# Designing a nanobody against a Gordonia DUF3263 protein

The target is a DUF3263 domain-containing protein from the bacterium Gordonia, and the sequence used here may be just one domain of it.

Target sequence: MAERVDWSRERGAMLAFAMHWAPYGGGDPEDIWITFGISARTYFLRLQALLNQALPAGVDDDTWRRLQQLCADRLTTDPEVA

The binder is a 125-residue nanobody.

Starting sequence: EVQLVESGGGLVEAGGSLRLSCVASGLTFIDYVMAWFRQVPGQEREFVSHIRWSGGSTYYADSVKGRFTISRDNAKNAMYLQMNELKPDDTAVYYCAARHRGGYYSDKPEAYDFWGQGTQVTVSS

Modelled complex:
């Protein structure tokens, strides 16, 4: 119960963070560490898994696809993440 | 109006040291990744170093690693470059640059939104 509640809360926090930073490139390692206590690589891997799920209510399709593109780009080409 | 003003350049003998400063105004300094670039006439601007908003994450071009140290003082809206063991190849105009935090790492000038006017560093042999 506690682990599942923490995971669900983390998913919401990750989406909010991702949407906030999307105009700026998706978030930097310092902000990710302060917010989540994890590496940028771990964050973007978890975000990628989340973004492979169904589009949540309240998020338009274009925003979701932009987040997917940002996440994939950070994981493949960003030397601070890859 | 955003302004980045570099200072601390000059003429120094090889093996010497210089400390560059960049003072920013017209922006919320902690929202910015700050960087140093340098340029020799006839060449493209070359990435030197960057420092993220907290001052805890720094990155250096291989050519300066171990000799240069970037730092920032967020209370003074200032960034610094301590340059030690200077070589003639370090001769260039040095530029302060800024881009919004949260962004993708980039060593390309095109990623930076604001630029200073530059300060000349000349290293004699």
């Amino acid at each position: 119960m506690a682990e599942r509640v923490d995971w669900s809360r983390e998913r919401g926090a990750m989406l909010a963070f991702a949407m906030h930073w999307a105009p700026y490139g998706g978030g930097d390692p310092e902000d990710i560490w302060i917010t989540f206590g994890i590496s940028a690589r771990t964050y973007f891997l978890r975000l990628q898994a989340l973004l492979n799920q169904a589009l949540p209510a309240g998020v338009d399709d274009d925003t979701w696809r932009r987040l997917q593109q940002l996440c994939a780009d950070r994981l493949t080409t960003d030397p601070e993440v890859a | 109006e955003v302004q980045l003003v570099e200072s601390g350049g000059g003429l120094v003998e090889a093996g010497g040291s210089l400390r560059l400063s960049c003072v920013a105004s017209g922006l919320t300094f902690i929202d910015y990744v700050m960087a140093w670039f340098r340029q020799v006439p006839g060449q493209e601007r070359e990435f030197v170093s960057h420092i993220r908003w907290s001052g805890g994450s720094t990155y250096y071009a291989d050519s300066v690693k171990g000799r240069f140290t970037i730092s920032r003082d967020n209370a003074k809206n200032a960034m610094y470059l301590q340059m030690n063991e200077l070589k003639p190849d370090d001769t260039a105009v040095y530029y302060c640059a800024a881009r919004h935090r949260g962004g993708y790492y980039s060593d390309k000038p095109e990623a930076y939104d604001f630029w200073g006017q530059g300060t000349q560093v000349t290293v004699s042999s």

Residues are numbered sequentially along each chain, not by an antibody scheme. Every structure and every effect on binding described here is a computational prediction, not a measurement.

The site on the target has two neighboring parts. One runs from helical W21 and Y24, through the loop G25 to D28, into a helix carrying P29, E30, D31 and I34. The other lies near the C terminus, with helical D73, R74 and T77 followed by D78, P79 and E80. The nanobody starts with CDR2 (R52 to S57) gathered around the target's E30, while CDR3 (H100 to Y105) spans both parts.

Each variant is compared with the baseline, the best design up to that point. Replacements are always in the binder.

Variant 1. Y104D, in CDR3, is expected to reduce affinity sharply. The binder's Y104 rests against the target's R74 and D78, and with aspartate there the complex can no longer be modelled reliably. Swapping a broad ring for a negative charge beside D78 probably introduces repulsion.

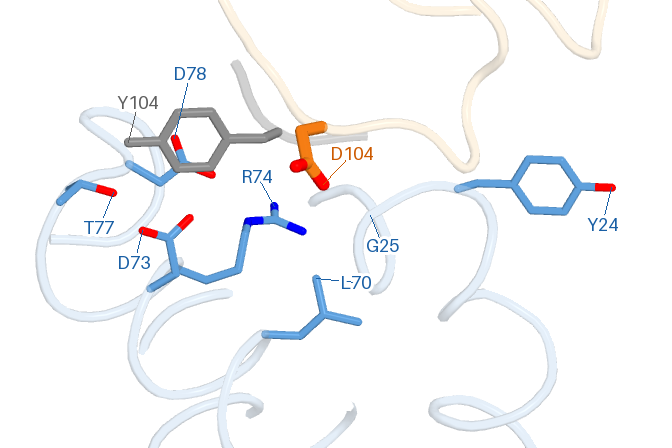
Y104D, overlaid on the baseline pose near target R74 and D78, with the old side chain gray, the new one orange and target residues blue. In every panel, a dashed line is a polar contact in that particular model; the text counts only contacts that most of the models share.

Variant 2. G55K, in CDR2, ranks far lower. The glycine only grazes the target's E30, and although lysine could in principle pair with that acid, no dependable binding mode emerges. The loop may need glycine's backbone freedom to make its turn.

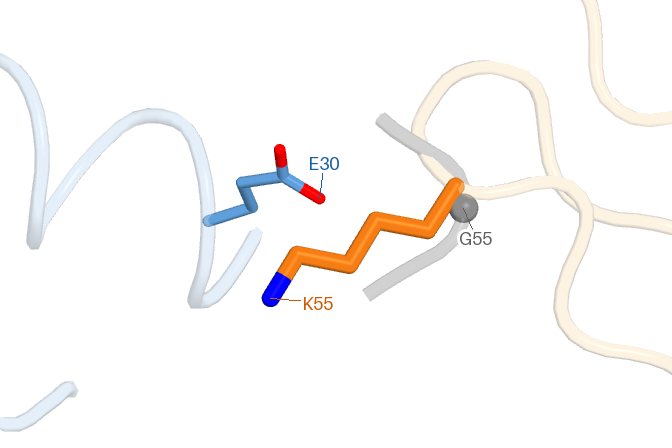
G55K beside target E30.

Variant 3. Y104G with Y105H ranks higher and becomes the baseline. Position 104 gives up its contact with the target's R74 and D78, and its backbone hydrogen bonds to D28 instead. H105 lies against P79, as the tyrosine did. The binder's G102 and G103 gain backbone hydrogen bonds to R74 and D28, while R52 moves its salt bridge from D28 to E30 and is no longer close to the like-charged R74. CDR3 seems to settle more snugly, though neither replacement can be credited alone.

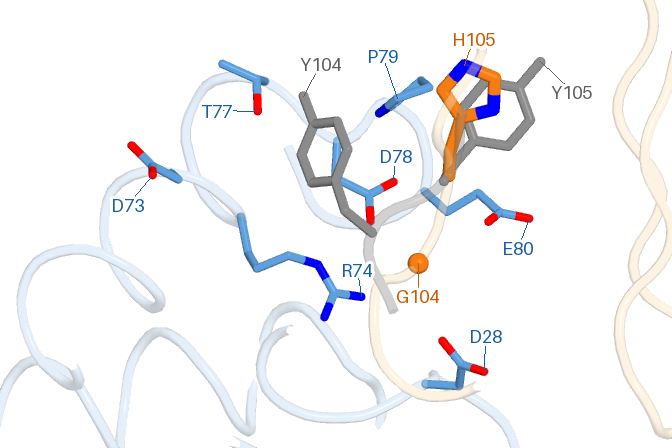
Y104G and Y105H near target D28, R74, D78 and P79.

Variant 4. Together, R52K, G103A and H105Y are expected to reduce affinity. K52 forms salt bridges with the target's D28 and E80, but lacks arginine's bridge to E30 and its contact with P29. Y105 adds a backbone hydrogen bond to D78, yet binder positions 102, 103 and 104 all lose theirs to D28. That lost network is a plausible cost, whichever replacement causes it.

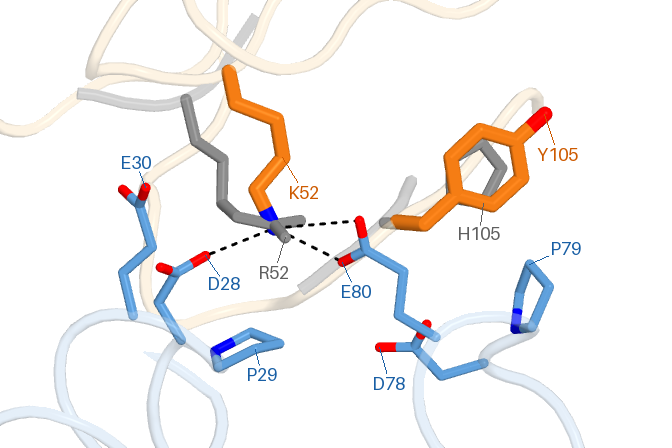
R52K and H105Y near target D28, E30, D78, P79 and E80.

Variant 5. The pair R52T and G104H ranks lower. T52 makes a hydrogen bond to the target's E30 where arginine had salt bridges to both E30 and E80. H104 trades the backbone bond to D28 for contact with R74 and D78 and a hydrogen bond to T77. These gains may not repay the loss of a positive charge among so many acids.

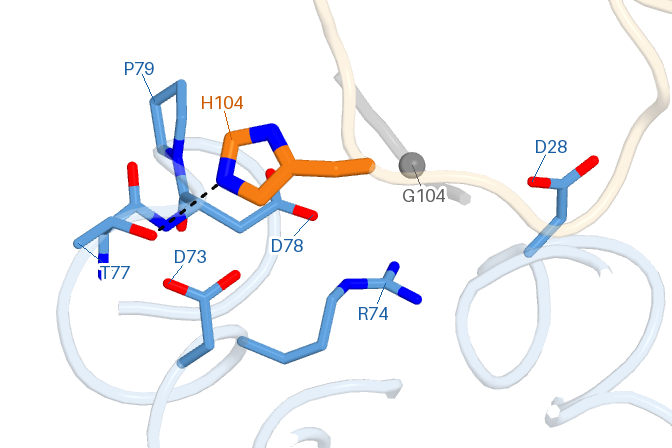
G104H near target D28, R74, T77 and D78.

Variant 6. A large drop in affinity is expected from H100N with G104T, and the binder's placement becomes uncertain. In the baseline, H100 leans on the target's Y24 and the G104 backbone bonds to D28. Asparagine offers no ring to Y24, and branched threonine restricts the backbone, so either could be responsible.

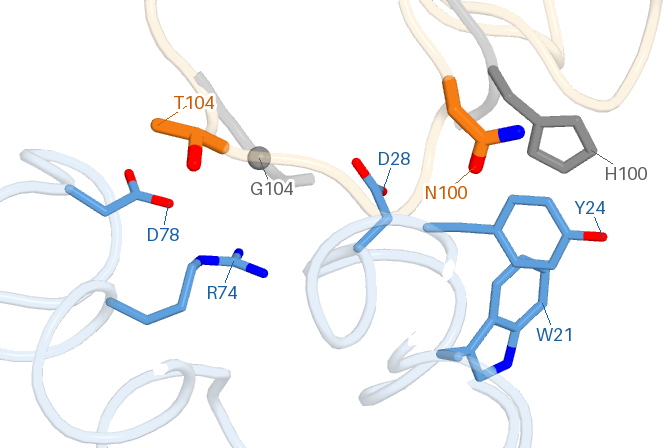
G104T and H100N near target Y24, D28, R74 and D78.

Variant 7. Y59F, in CDR2, is expected to enhance affinity and is carried forward. The tyrosine only brushes the target's P79, whereas phenylalanine sits against E80. Removing the hydroxyl may let the ring lie more comfortably along the glutamate's carbon chain.

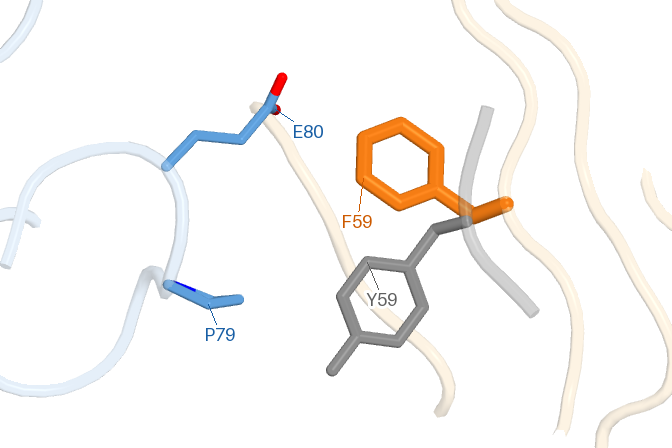
Y59F beside target P79 and E80.

Variant 8. Combining S57D and G102K ranks far lower, with no trustworthy model of the complex. The binder's S57 had hydrogen bonded to the target's E30, which an aspartate would tend to repel. G102 had bonded through its backbone to G26, G27, D28 and R74, an approach so close that it probably leaves little room for lysine.

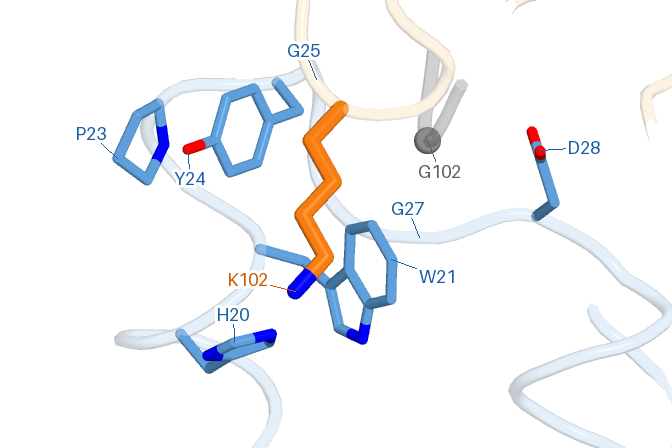
G102K, overlaid on the baseline pose near target W21, Y24, G27 and D28.

Variant 9. On its own, R101P is expected to reduce affinity greatly. This CDR3 arginine lies along the target's W21 and forms a salt bridge with D31, suiting an aromatic and an acidic neighbor at once. Proline can copy neither role and also constrains the backbone, which may explain why the binder finds no convincing position.

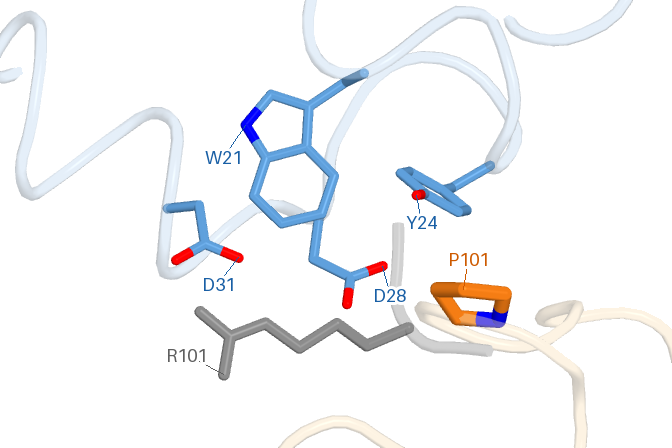
R101P, overlaid on the baseline pose near target W21 and D31.

Variant 10. S57R plus G103R ranks lower. R57 replaces serine's hydrogen bond to the target's E30 with side-chain contact there and a salt bridge to E80. R103 keeps glycine's backbone bonds to Y24 and D28 but adds nothing. The binder's R52 comes away from D28 and P29, while H105 gains contacts with D78 and E80. This mixed exchange does not clearly explain the decline.

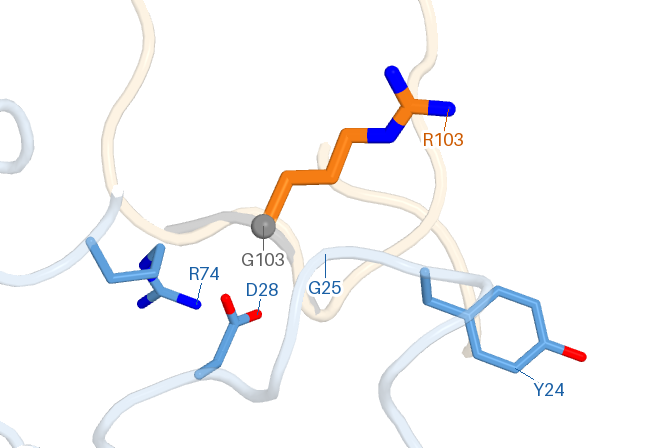
G103R near target Y24, G25, D28 and R74.

Variant 11. With H100Q and R101Y, the design ranks far lower and its docking is unresolved. Glutamine removes the ring that met the target's Y24. Tyrosine might still lie against W21, but cannot replace arginine's salt bridge to D31. The result fits an important role for this pair without separating the two.

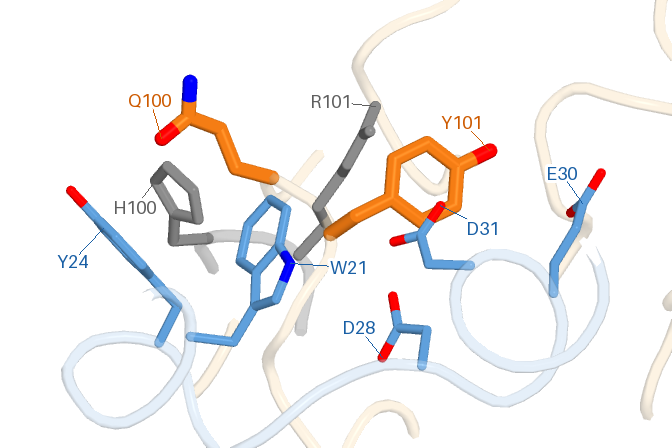
R101Y and H100Q near target W21, Y24 and D31.

Variant 12. G104Y, which restores the starting residue, is expected to reduce affinity. The ring again meets the target's R74 and D78, but binder positions 102 and 104 lose their backbone bonds to D28. R52 switches back from E30 to D28, and F59 leaves E80. This suggests that removing the tyrosine contributed to the gain in variant 3.

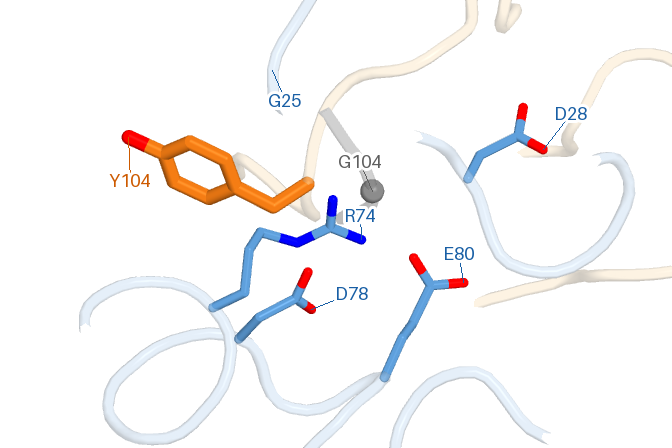
G104Y near target D28, R74, D78 and E80.

Variant 13. H100R and G102Y together rank far lower, and the predicted complex is unreliable. The binder's H100 had rested on the target's Y24, while G102 hugged the G26 to D28 loop. A bulky ring at 102 would probably push the two backbones apart, though the arginine may also contribute.

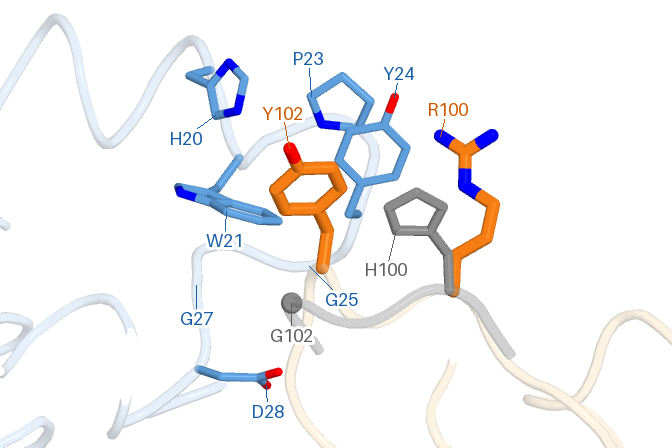
G102Y and H100R, overlaid on the baseline pose near target W21, Y24, G27 and D28.

Variant 14. Pairing G102Y with G103N is expected to reduce affinity steeply, again leaving no credible binding mode. Both glycines had hydrogen bonded directly to the target's backbone, G102 at G26 and G27, and G103 at Y24. Since position 103 kept its bonds even as arginine, crowding at 102 is the likelier problem.

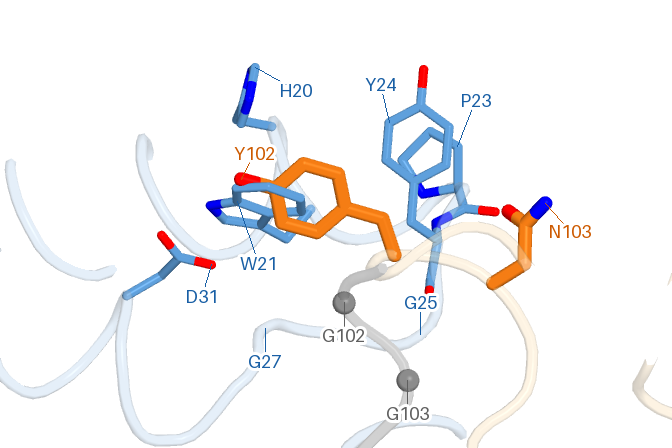
G102Y and G103N, overlaid on the baseline pose near target W21, Y24, G25 and G27.

Variant 15. R101P with G104D ranks far lower and yields no well-defined complex. The arginine that engaged the target's W21 and D31 is gone, and an acid replaces the glycine bonded to D28. Proline at 101 and aspartate at 104 each had a similar effect alone, and nothing suggests that they compensate for one another.

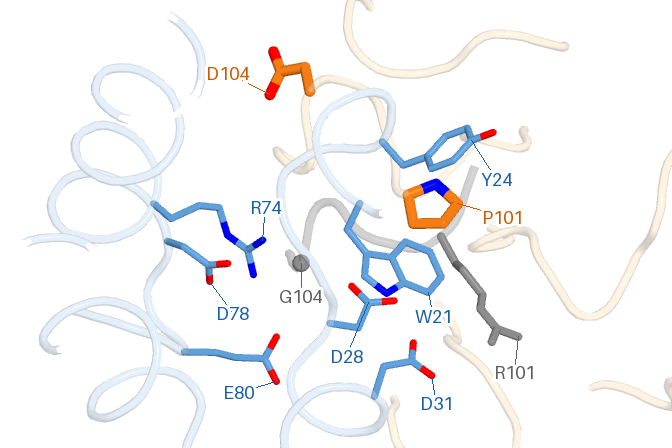
R101P and G104D, overlaid on the baseline pose near target W21, D28, D31 and D78.

Variant 16. The combination of S54Y, S57R and G104R is expected to enhance affinity, making it the new baseline. S54 hardly reached the target's E30, but Y54 covers both E30 and the hydrophobic I34. R57 loses serine's hydrogen bond and finds no lasting partner. R104 exchanges the backbone bond to D28 for contact with R74 and D78 and a hydrogen bond to T77, despite sharing R74's charge. The binder's W53 also gains contact with D28, and H105 with P29, while F59 leaves E80 and R52 leaves D28 and P29. Broader coverage and more positive charge may both help, but no single replacement is isolated.

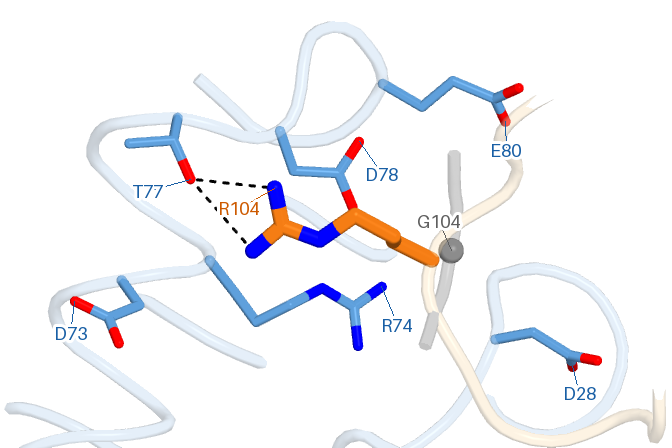
G104R near target D28, R74, T77 and D78.

Variant 17. H105D ranks far lower. The histidine nestles against the target's P29 and E80 and hydrogen bonds to E30. Aspartate loses all of this and puts a negative charge beside E80, and the binder's R52 also loses its salt bridge to that residue. Repulsion together with lost contact is the likely explanation.

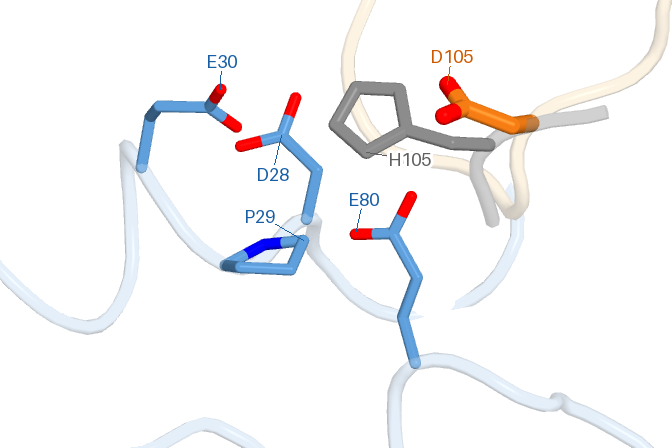
H105D near target P29, E30 and E80.

Variant 18. Making R52N, Y54F and G102V together is expected to reduce affinity severely, and no pose can be assigned with confidence. Asparagine cannot make R52's salt bridges to the target's E30 and E80, and valine adds bulk where G102 bonds to G27 and D28. Phenylalanine keeps the ring that met E30 and I34, so it seems the mildest change, but its own effect is unknown.

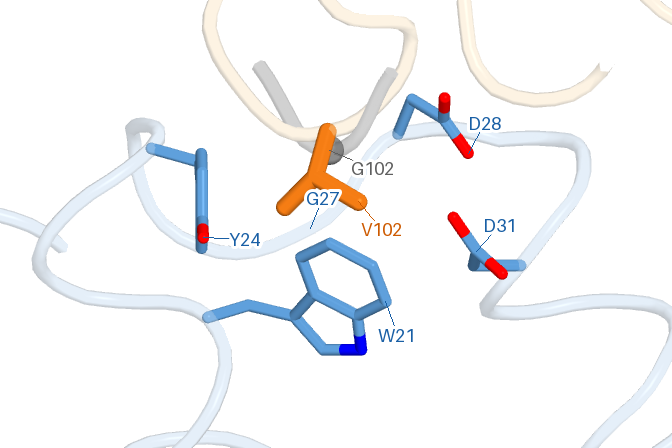
G102V, overlaid on the baseline pose near target W21, Y24, G27 and D28.

Variant 19. R104K ranks far lower. Lysine keeps arginine's contacts with the target's R74, T77 and D78 and even adds a salt bridge to D73, while the binder's R52 and R57 gain salt bridges too. However, W53 loses its packing against D28, and H105 parts from P29 and E30. Arginine's flat tip may hold CDR3 in a better position, though the contacts do not fully explain so large a drop.

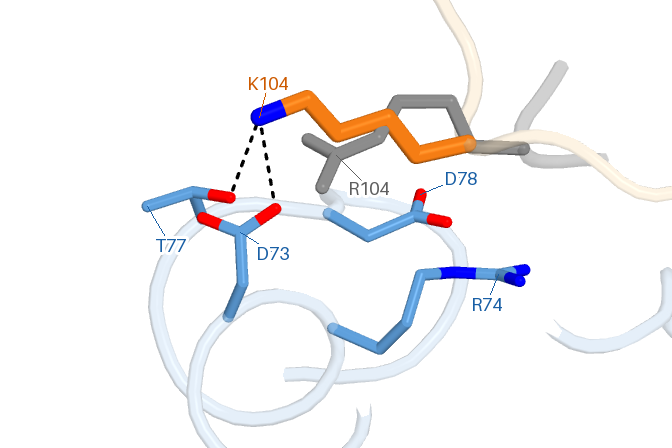
R104K near target D73, R74, T77 and D78.

The best design overall is variant 16, which differs from the start by S54Y, S57R, Y59F, Y104R and Y105H. It ranks far higher than the starting nanobody, and its interface is predicted with moderate confidence.

Final sequence: EVQLVESGGGLVEAGGSLRLSCVASGLTFIDYVMAWFRQVPGQEREFVSHIRWYGGRTFYADSVKGRFTISRDNAKNAMYLQMNELKPDDTAVYYCAARHRGGRHSDKPEAYDFWGQGTQVTVSS

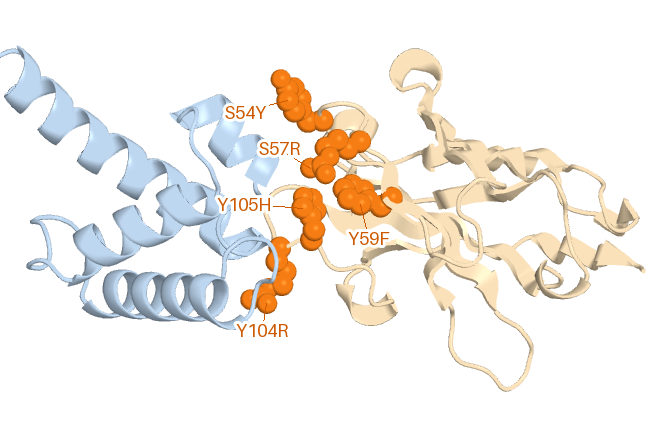
The final complex, with the target pale blue, the binder pale orange and side chains that differ from the start shown as orange spheres.

## What this target wants from a binder

In CDR2, the predictions favor arginine at 52, bridging the target's E30 and E80, although it was only ever replaced alongside other residues. Aromatic side chains at 53 and 54 cover the surface around E30 and I34, with W53 present throughout and Y54 arriving in a combination. Glycine is preferred to lysine at 55, and phenylalanine to tyrosine at 59, though F59's contact does not persist in the final model.

In CDR3, they favor histidine at 100 against the target's Y24, arginine at 101 against W21 and D31, and glycines at 102 and 103 for close backbone pairing. Every variant with a side chain at 102 ranks far lower, though each carries other replacements too. At 104, glycine outranks tyrosine, and in the final setting arginine far outranks lysine. Histidine at 105 fits among P29, E30 and E80.

The predictions argue against acids at 104 and 105, proline at 101 and bulk at 102. Positive charge alone is not enough for this acidic site: extra salt bridges can accompany a lower rank, so side-chain shape and a close-fitting CDR3 appear to matter as well.